Designing an antibody Fv against a bacterial toxin

The target was a toxin from Gammaproteobacteria, possibly a single domain of it. Its site consisted mostly of loops, with contributions from strands and a helix.

Target sequence: MRFNVSREALEDLRAIGRYTQKIWGAAQRRKYLNGLDERFRFLATNPLISPLRAEFSPPVRIHHHDSHLIVYLVEDTHITIIRVLHGSMDIEAHLDN

Starting Fv: VH: DVQLQESGPSLVKPSQTLSLTCSVTGDSFSSKVWSWIRKFPGNRLEYMGYVASKGITFYNPSLKSRISITRDTSKNQYYLDLNSVTTEDTATYYCANELLDYWGQGTLVTVSA VL: DIVLTQSPATLSVTPGNSVSLSCRASQSIYKNLHWYQQKSHESPRLLIKYASKLVSGIPSRFRGRGRGTRFRLSINSVETEDFGMYFCQQSEEYPLTFGGGTKLEIK

Modelled complex:
Amino acid sequence: MRFNVSREALEDLRAIGRYTQKIWGAAQRRKYLNGLDERFRFLATNPLISPLRAEFSPPVRIHHHDSHLIVYLVEDTHITIIRVLHGSMDIEAHLDN
Amino acid sequence: DVQLQESGPSLVKPSQTLSLTCSVTGDSFSSKVWSWIRKFPGNRLEYMGYVASKGITFYNPSLKSRISITRDTSKNQYYLDLNSVTTEDTATYYCANELLDYWGQGTLVTVSA
Amino acid sequence: DIVLTQSPATLSVTPGNSVSLSCRASQSIYKNLHWYQQKSHESPRLLIKYASKLVSGIPSRFRGRGRGTRFRLSINSVETEDFGMYFCQQSEEYPLTFGGGTKLEIK
Repeated sequence: MRFNVSREALEDLRAIGRYTQKIWGAAQRRKYLNGLDERFRFLATNPLISPLRAEFSPPVRIHHHDSHLIVYLVEDTHITIIRVLHGSMDIEAHLDN
Repeated sequence: DVQLQESGPSLVKPSQTLSLTCSVTGDSFSSKVWSWIRKFPGNRLEYMGYVASKGITFYNPSLKSRISITRDTSKNQYYLDLNSVTTEDTATYYCANELLDYWGQGTLVTVSA
Repeated sequence: DIVLTQSPATLSVTPGNSVSLSCRASQSIYKNLHWYQQKSHESPRLLIKYASKLVSGIPSRFRGRGRGTRFRLSINSVETEDFGMYFCQQSEEYPLTFGGGTKLEIK
């Protein structure tokens, strides 16, 4: 199964990249973003590893990775990465729009 | 709304395979996750596992290779097989949907010589 | 596995009084905690989902609260139909797990 990245998730990744580079430099930025990409590929091959969160509309699955939460949808032929949120963030506030 | 109903034998001998059927009505079966749960004497509940579309499964590690959960979409049924049972597998067995908001009535299976 | 510890194991109450049941998780489960009632010879009945959301058809005297590792179920003005077992269940990760239960019984 493959993965897509939503527009909102791309903005989340850009923000993570800017913050990581500012605080830790370009090498750590690359390492951390590569780690996220590897985790997205893992989720694409193991899409049901996290339970469904039906409290959201549409229902999503949430996977913890390091200091971030990966919010994703399971679709027929792929998964879609919806958001990548910091673990301290209020998930409901960032998913309600 | 979903209705689930367990069926199968109420008595199984040690070392045999416990086999149960869950019949699902009132919802689309094909795109869902379907679970088995059991309740032991003394009120302990154990999540056994699920089966999903394309035969994707999860099995509780506590059951290791003894468990198999399968499905037949054309019959709107899914199945539990638990191999090499002992008296410790005596429990009430429930089928349930993914969110565990719909449960079958439960079926007591006694493992006894 | 995430361990859910319920207390007390048994709670005796006179109808009309209020009670509170506790569930503690071995790690943060955010709001992924659900409450069930089970009476003798019946299937579990979902009362509260996601810590605090009352299920349609459940009386408003039931209220859930909490997040993280500490959760409570309150029943205001207990009625005779409320006696039975109460279980918490987490959906943060597989295997899904249940608490050991609280028996609510008439005093």

Numbering is sequential along each chain, and binder residues are marked heavy-chain or light-chain. Every structure and binding effect described here was computed, not measured.

At the start, heavy-chain Tyr50 and Ile56 lay against target Leu48, heavy-chain Glu98 and Leu99 against target Leu52, and light-chain Tyr94 against target Ser50 and Pro51. Light-chain Asn32, Tyr50 and Glu92 met target Arg53, Glu55 and His64, respectively. Each design was built on the best so far, called the baseline, and compared with it.

1. With phenylalanine in place of heavy-chain Leu99 and tryptophan in place of light-chain Tyr94, the Fv was predicted to bind far worse. The leucine had covered target Leu52 and Ala54, and the tyrosine target Ser50 and Pro51. Either larger side chain may have crowded the loop, but no reliable pose emerged to show this.

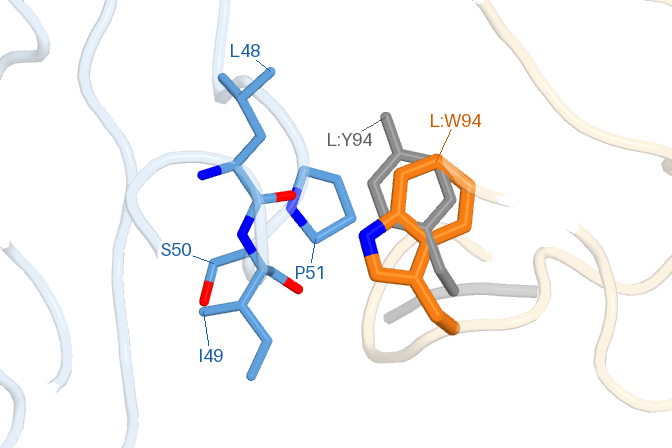
Tryptophan (orange) in place of light-chain Tyr94 (gray), laid onto the baseline pose, with target Leu48 to Pro51 in blue. Each close-up shows one of several predicted models, with close polar atoms joined by dashes; only those that persist from model to model count as bonds in the text.

2. Our model estimated that aspartate in place of heavy-chain Ala52, threonine in place of light-chain Glu93 and leucine in place of light-chain Tyr94 greatly diminished binding. The alanine and glutamate had only grazed the target, making the lost ring against target Ser50 and Pro51 a plausible cause. The new contacts could not be established.

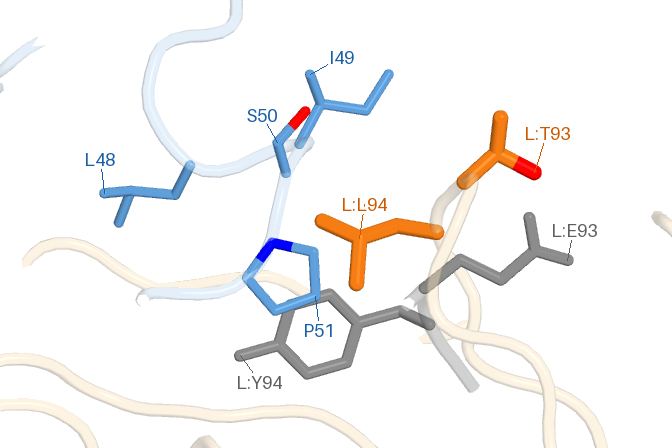
Leucine and threonine in place of light-chain Tyr94 and Glu93, with target Leu48 to Pro51.

3. When the light chain took on tyrosine in place of Glu92, valine in place of Glu93 and serine in place of Tyr94, its predicted engagement was severely impaired. Light-chain Glu92 had hydrogen-bonded to target His64, and serine offered much less surface than tyrosine for covering target Pro51. The pose was uncertain, and no single replacement could be blamed.

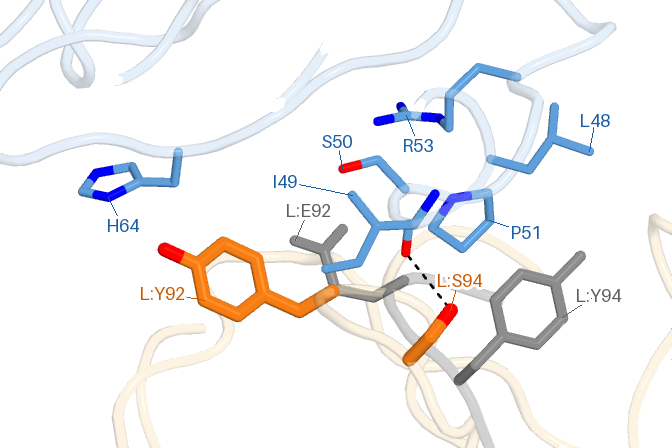
Tyrosine and serine in place of light-chain Glu92 and Tyr94, with target Ser50, Pro51 and His64.

4. The computed consequence of lysine in place of Tyr30, arginine in place of Lys53 and lysine in place of Glu93, all light-chain, was much weaker binding. The old residues had made little or no contact and the design could not be placed reliably, so contacts did not explain this. Added positive charge near target Arg53 was one possibility.

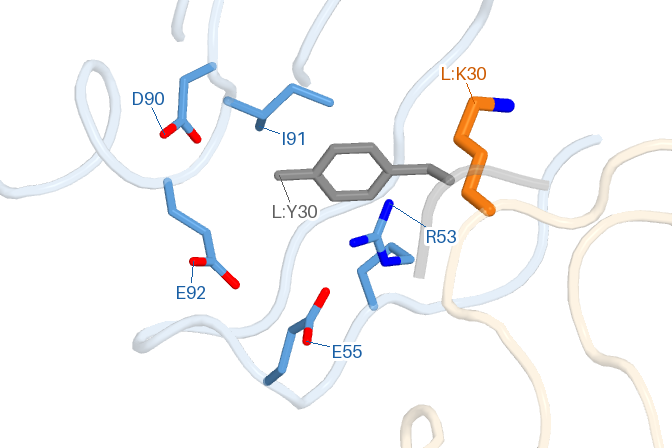
Lysine in place of light-chain Tyr30, with target Arg53, Glu55 and Asp90 to Glu92.

5. The design bearing glycine in place of heavy-chain Ala52 and aspartate in place of light-chain Glu92 was predicted to stick better than the baseline. The shorter acid kept the hydrogen bond and packing with target His64, while glycine, like alanine, only brushed target Leu48. Heavy-chain Ile56 gained contact with target Pro47, perhaps through a small settling of the interface. Both replacements were carried forward.

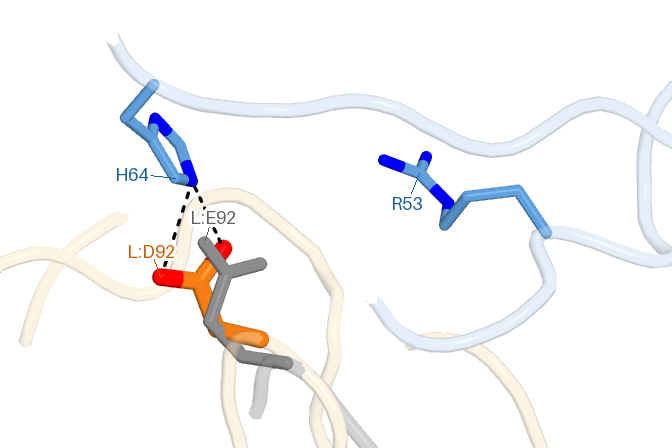
Aspartate in place of light-chain Glu92, with target Arg53 and His64.

6. After the heavy chain received histidine in place of Gly52, tyrosine in place of Glu98 and isoleucine in place of Leu99, the modelled hold was far looser. The glutamate had rested on target Leu52 and formed a salt bridge with target Arg61, which neutral tyrosine could not reproduce. That loss probably contributed, although the new arrangement was unresolved.

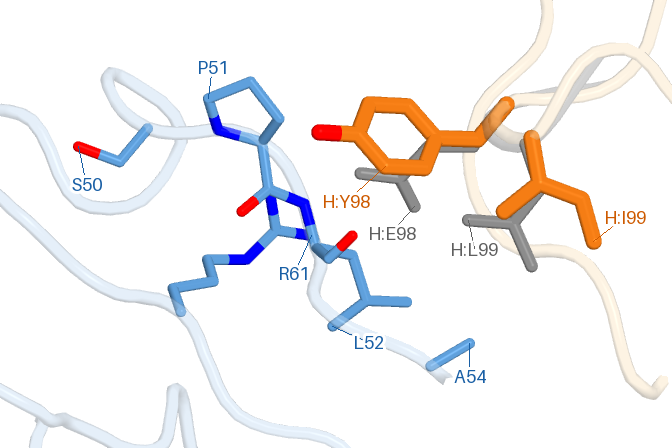
Tyrosine and isoleucine in place of heavy-chain Glu98 and Leu99, laid onto the baseline pose, with target Leu52, Ala54 and Arg61.

7. With tyrosine in place of heavy-chain Gly52 and valine in place of heavy-chain Glu98, the Fv was expected to bind far worse. No dependable pose was found. Again, target Arg61 lost its acidic partner while a ring replaced the glycine beside target Leu48, so lost charge and added bulk could not be separated.

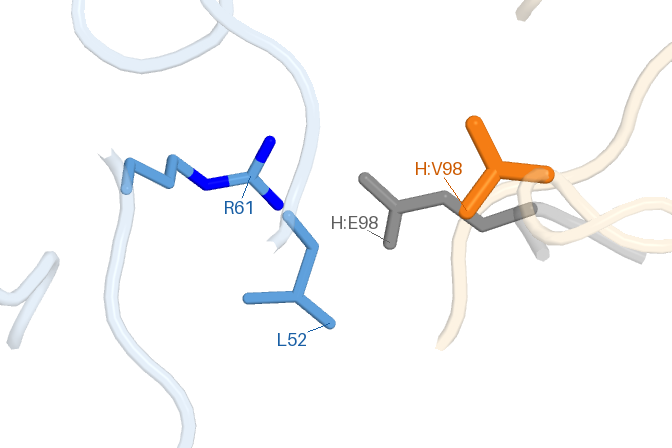
Valine in place of heavy-chain Glu98, laid onto the baseline pose, with target Leu52 and Arg61.

8. Our model estimated that tryptophan in place of heavy-chain Glu98, valine in place of heavy-chain Leu99 and valine in place of light-chain Tyr50 sharply diminished binding. The tyrosine had hydrogen-bonded to the backbone of target Ala54 and leaned on target Glu55. Its removal, shorter reach toward target Leu52 or the missing salt bridge could each have mattered; the new contacts remained uncertain.

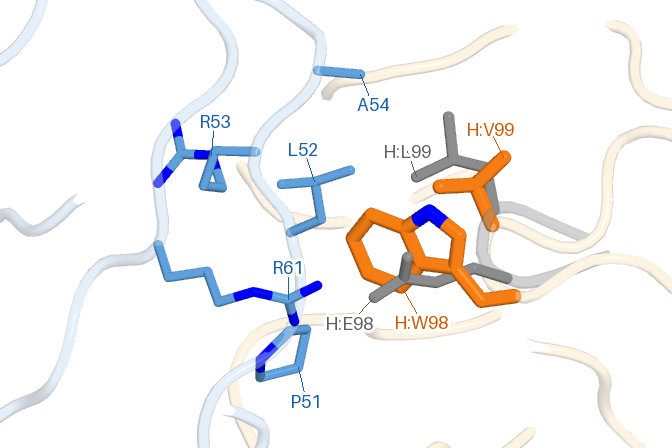
Tryptophan and valine in place of heavy-chain Glu98 and Leu99, laid onto the baseline pose, with target Leu52, Ala54 and Arg61.

9. When the light chain took on phenylalanine in place of Tyr30, alanine in place of Asn32 and histidine in place of Tyr94, predicted engagement was roughly preserved. Alanine gave up the hydrogen bond to target Arg53, and histidine kept target Ser50 and Pro51 but lost the baseline's contact with Ile49. Phenylalanine extended the old ring's packing from target His64 to Leu69 and Ile91. Light-chain Asp92 gained a salt bridge to target Arg53, and light-chain Tyr50 and Leu96 added packing. Gains apparently offset losses, and the baseline stood.

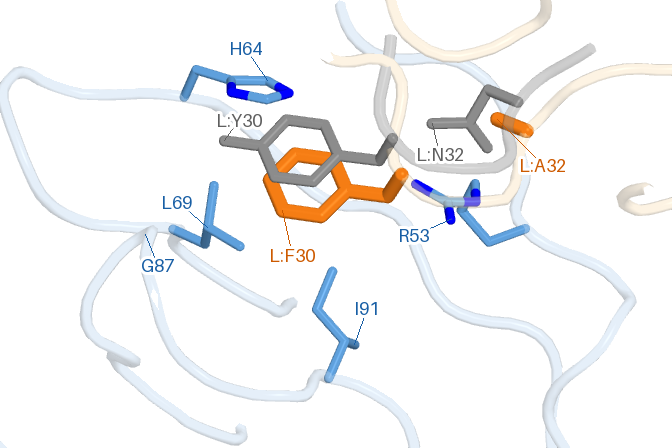
Phenylalanine and alanine in place of light-chain Tyr30 and Asn32, with target Arg53, His64, Leu69 and Ile91.

10. The predicted consequence of asparagine in place of heavy-chain Ile56, asparagine in place of light-chain Ser91 and tyrosine in place of light-chain Asp92 was greatly weakened binding. Tyrosine retained the contacts with target His64, and light-chain Asn91 merely skimmed target Pro51 and Leu52. The clearest loss was isoleucine's packing against target Pro47 and Leu48, a nonpolar patch that presumably suited an amide poorly.

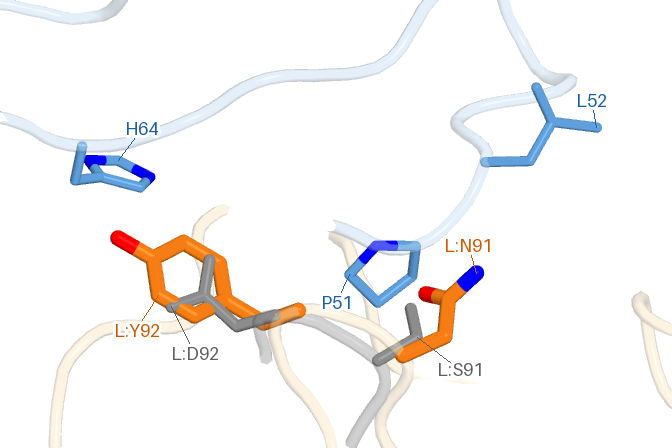
Tyrosine and asparagine in place of light-chain Asp92 and Ser91, with target Pro51, Leu52 and His64.

11. The design bearing arginine in place of heavy-chain Gly52, asparagine in place of light-chain Asp92 and arginine in place of light-chain Tyr94 was predicted to stick far worse than the baseline. It had no trustworthy pose. Long, charged side chains may have been ill suited to the largely nonpolar target stretch from Leu48 to Pro51.

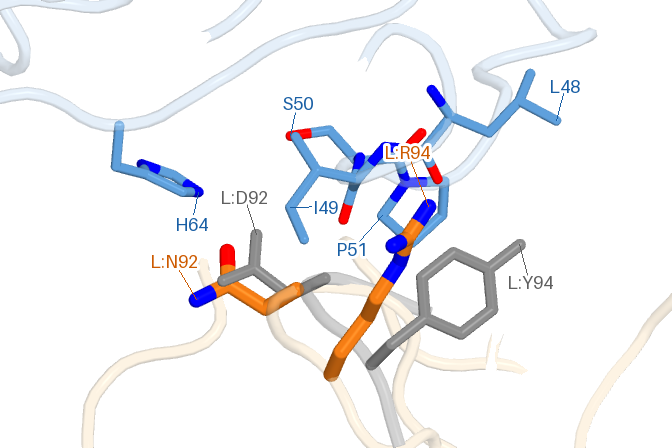
Arginine and asparagine in place of light-chain Tyr94 and Asp92, laid onto the baseline pose, with target Leu48 to Pro51 and His64.

12. After receiving tryptophan in place of heavy-chain Tyr50, aspartate in place of light-chain Asn32 and histidine in place of light-chain Tyr94, the Fv was expected to hold on far more loosely. Its placement was uncertain. Since design 9 had tolerated the histidine, suspicion fell on tryptophan's bulk beside target Leu48 or on the aspartate, despite its seemingly suitable charge for target Arg53.

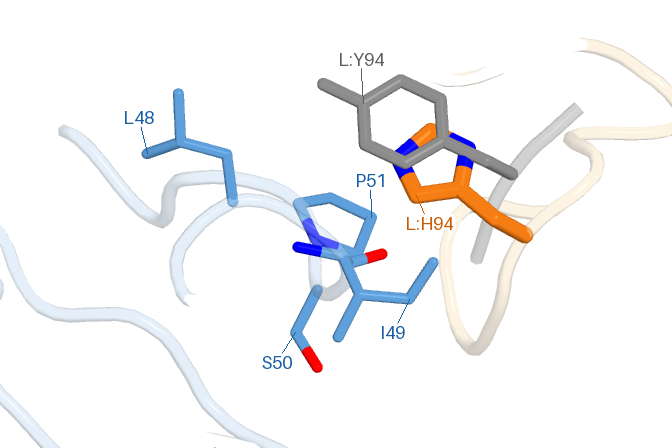
Histidine in place of light-chain Tyr94, with target Leu48 to Pro51.

13. With asparagine in place of heavy-chain Ser53 and glutamate in place of light-chain Tyr94, predicted binding was far worse. The serine had scarcely reached target Leu48, whereas the tyrosine had covered target Ile49 to Pro51. Burying a carboxylate there would probably have been costly, though no firm pose supported that inference.

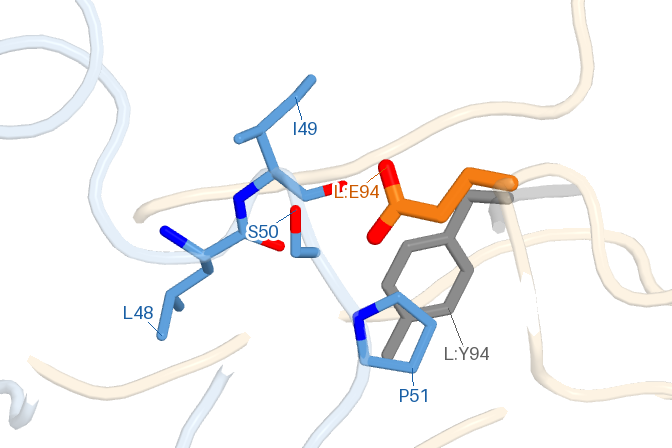
Glutamate in place of light-chain Tyr94, laid onto the baseline pose, with target Leu48 to Pro51.

14. Our model estimated that phenylalanine in place of heavy-chain Tyr50, leucine in place of light-chain Asn32 and glutamate in place of light-chain Asp92 boosted binding. Phenylalanine and leucine kept the packing against target Leu48 and Arg53, respectively, without the old hydrogen bonds, suggesting those bonds were dispensable. The restored glutamate kept only the hydrogen bond to target His64. Light-chain Tyr30 left that histidine and hydrogen-bonded to target Glu92, which also gained a salt bridge from light-chain Lys31, while heavy-chain Lys54 reached target Met1. All three replacements entered the baseline, their individual shares unknown.

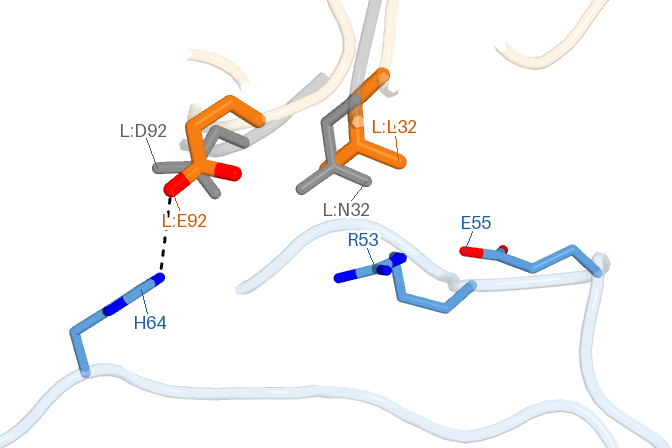
Glutamate and leucine in place of light-chain Asp92 and Asn32, with target Arg53, Glu55 and His64.

15. When the Fv took on proline in place of heavy-chain Ser53, serine in place of light-chain Tyr30 and tyrosine in place of light-chain Lys31, predicted engagement was enhanced. The new tyrosine lay against target Glu55 and hydrogen-bonded to both it and target Arg53. This may have outweighed losing the links to target Glu92 and the bond from light-chain Tyr50 to target Ala54. Proline, like the serine it replaced, only grazed target Leu48. All three replacements were kept.

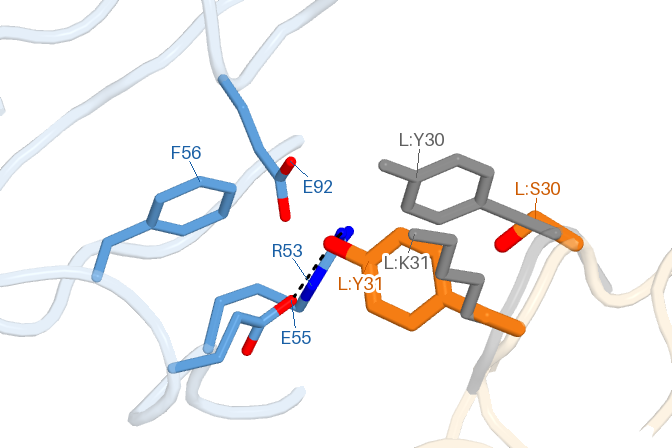
Tyrosine and serine in place of light-chain Lys31 and Tyr30, with target Arg53, Glu55, Phe56 and Glu92.

Design 15 was the best overall and was predicted to bind far better than the start, with a confidently modelled interface. It carried heavy-chain Phe50, Gly52 and Pro53 and light-chain Ser30, Tyr31 and Leu32.

Final Fv: VH: DVQLQESGPSLVKPSQTLSLTCSVTGDSFSSKVWSWIRKFPGNRLEYMGFVGPKGITFYNPSLKSRISITRDTSKNQYYLDLNSVTTEDTATYYCANELLDYWGQGTLVTVSA VL: DIVLTQSPATLSVTPGNSVSLSCRASQSISYLLHWYQQKSHESPRLLIKYASKLVSGIPSRFRGRGRGTRFRLSINSVETEDFGMYFCQQSEEYPLTFGGGTKLEIK

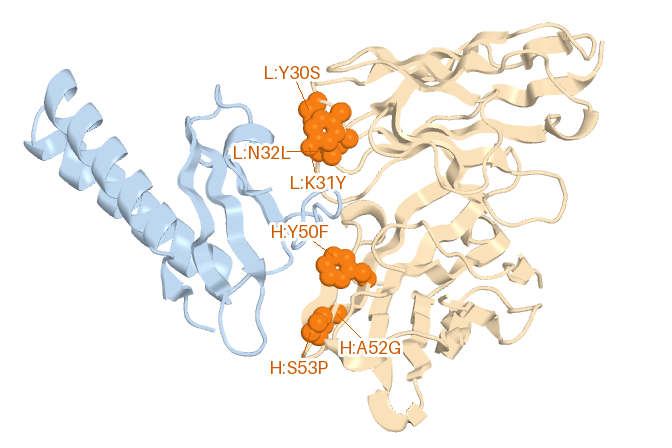
The final complex, with the target pale blue, the binder pale orange and side chains that differ from the start as orange spheres.

In the heavy chain, the predictions favored nonpolar Val33, Phe50 and Ile56 around target Leu48, leucine at 99 against target Leu52 and Ala54, and glutamate at 98 facing target Arg61. In the light chain, they favored a ring at 94 over target Ser50 and Pro51, leucine at 32 along target Arg53, tyrosines at 31 and 50 bonding to target Glu55, and an acid at 92 for target His64. They argued against removing the heavy-chain acid at 98, adding bulk at heavy-chain 52, making heavy-chain 56 polar, or putting a charged or non-aromatic residue at light-chain 94. Because replacements always came in groups, each preference remained an inference.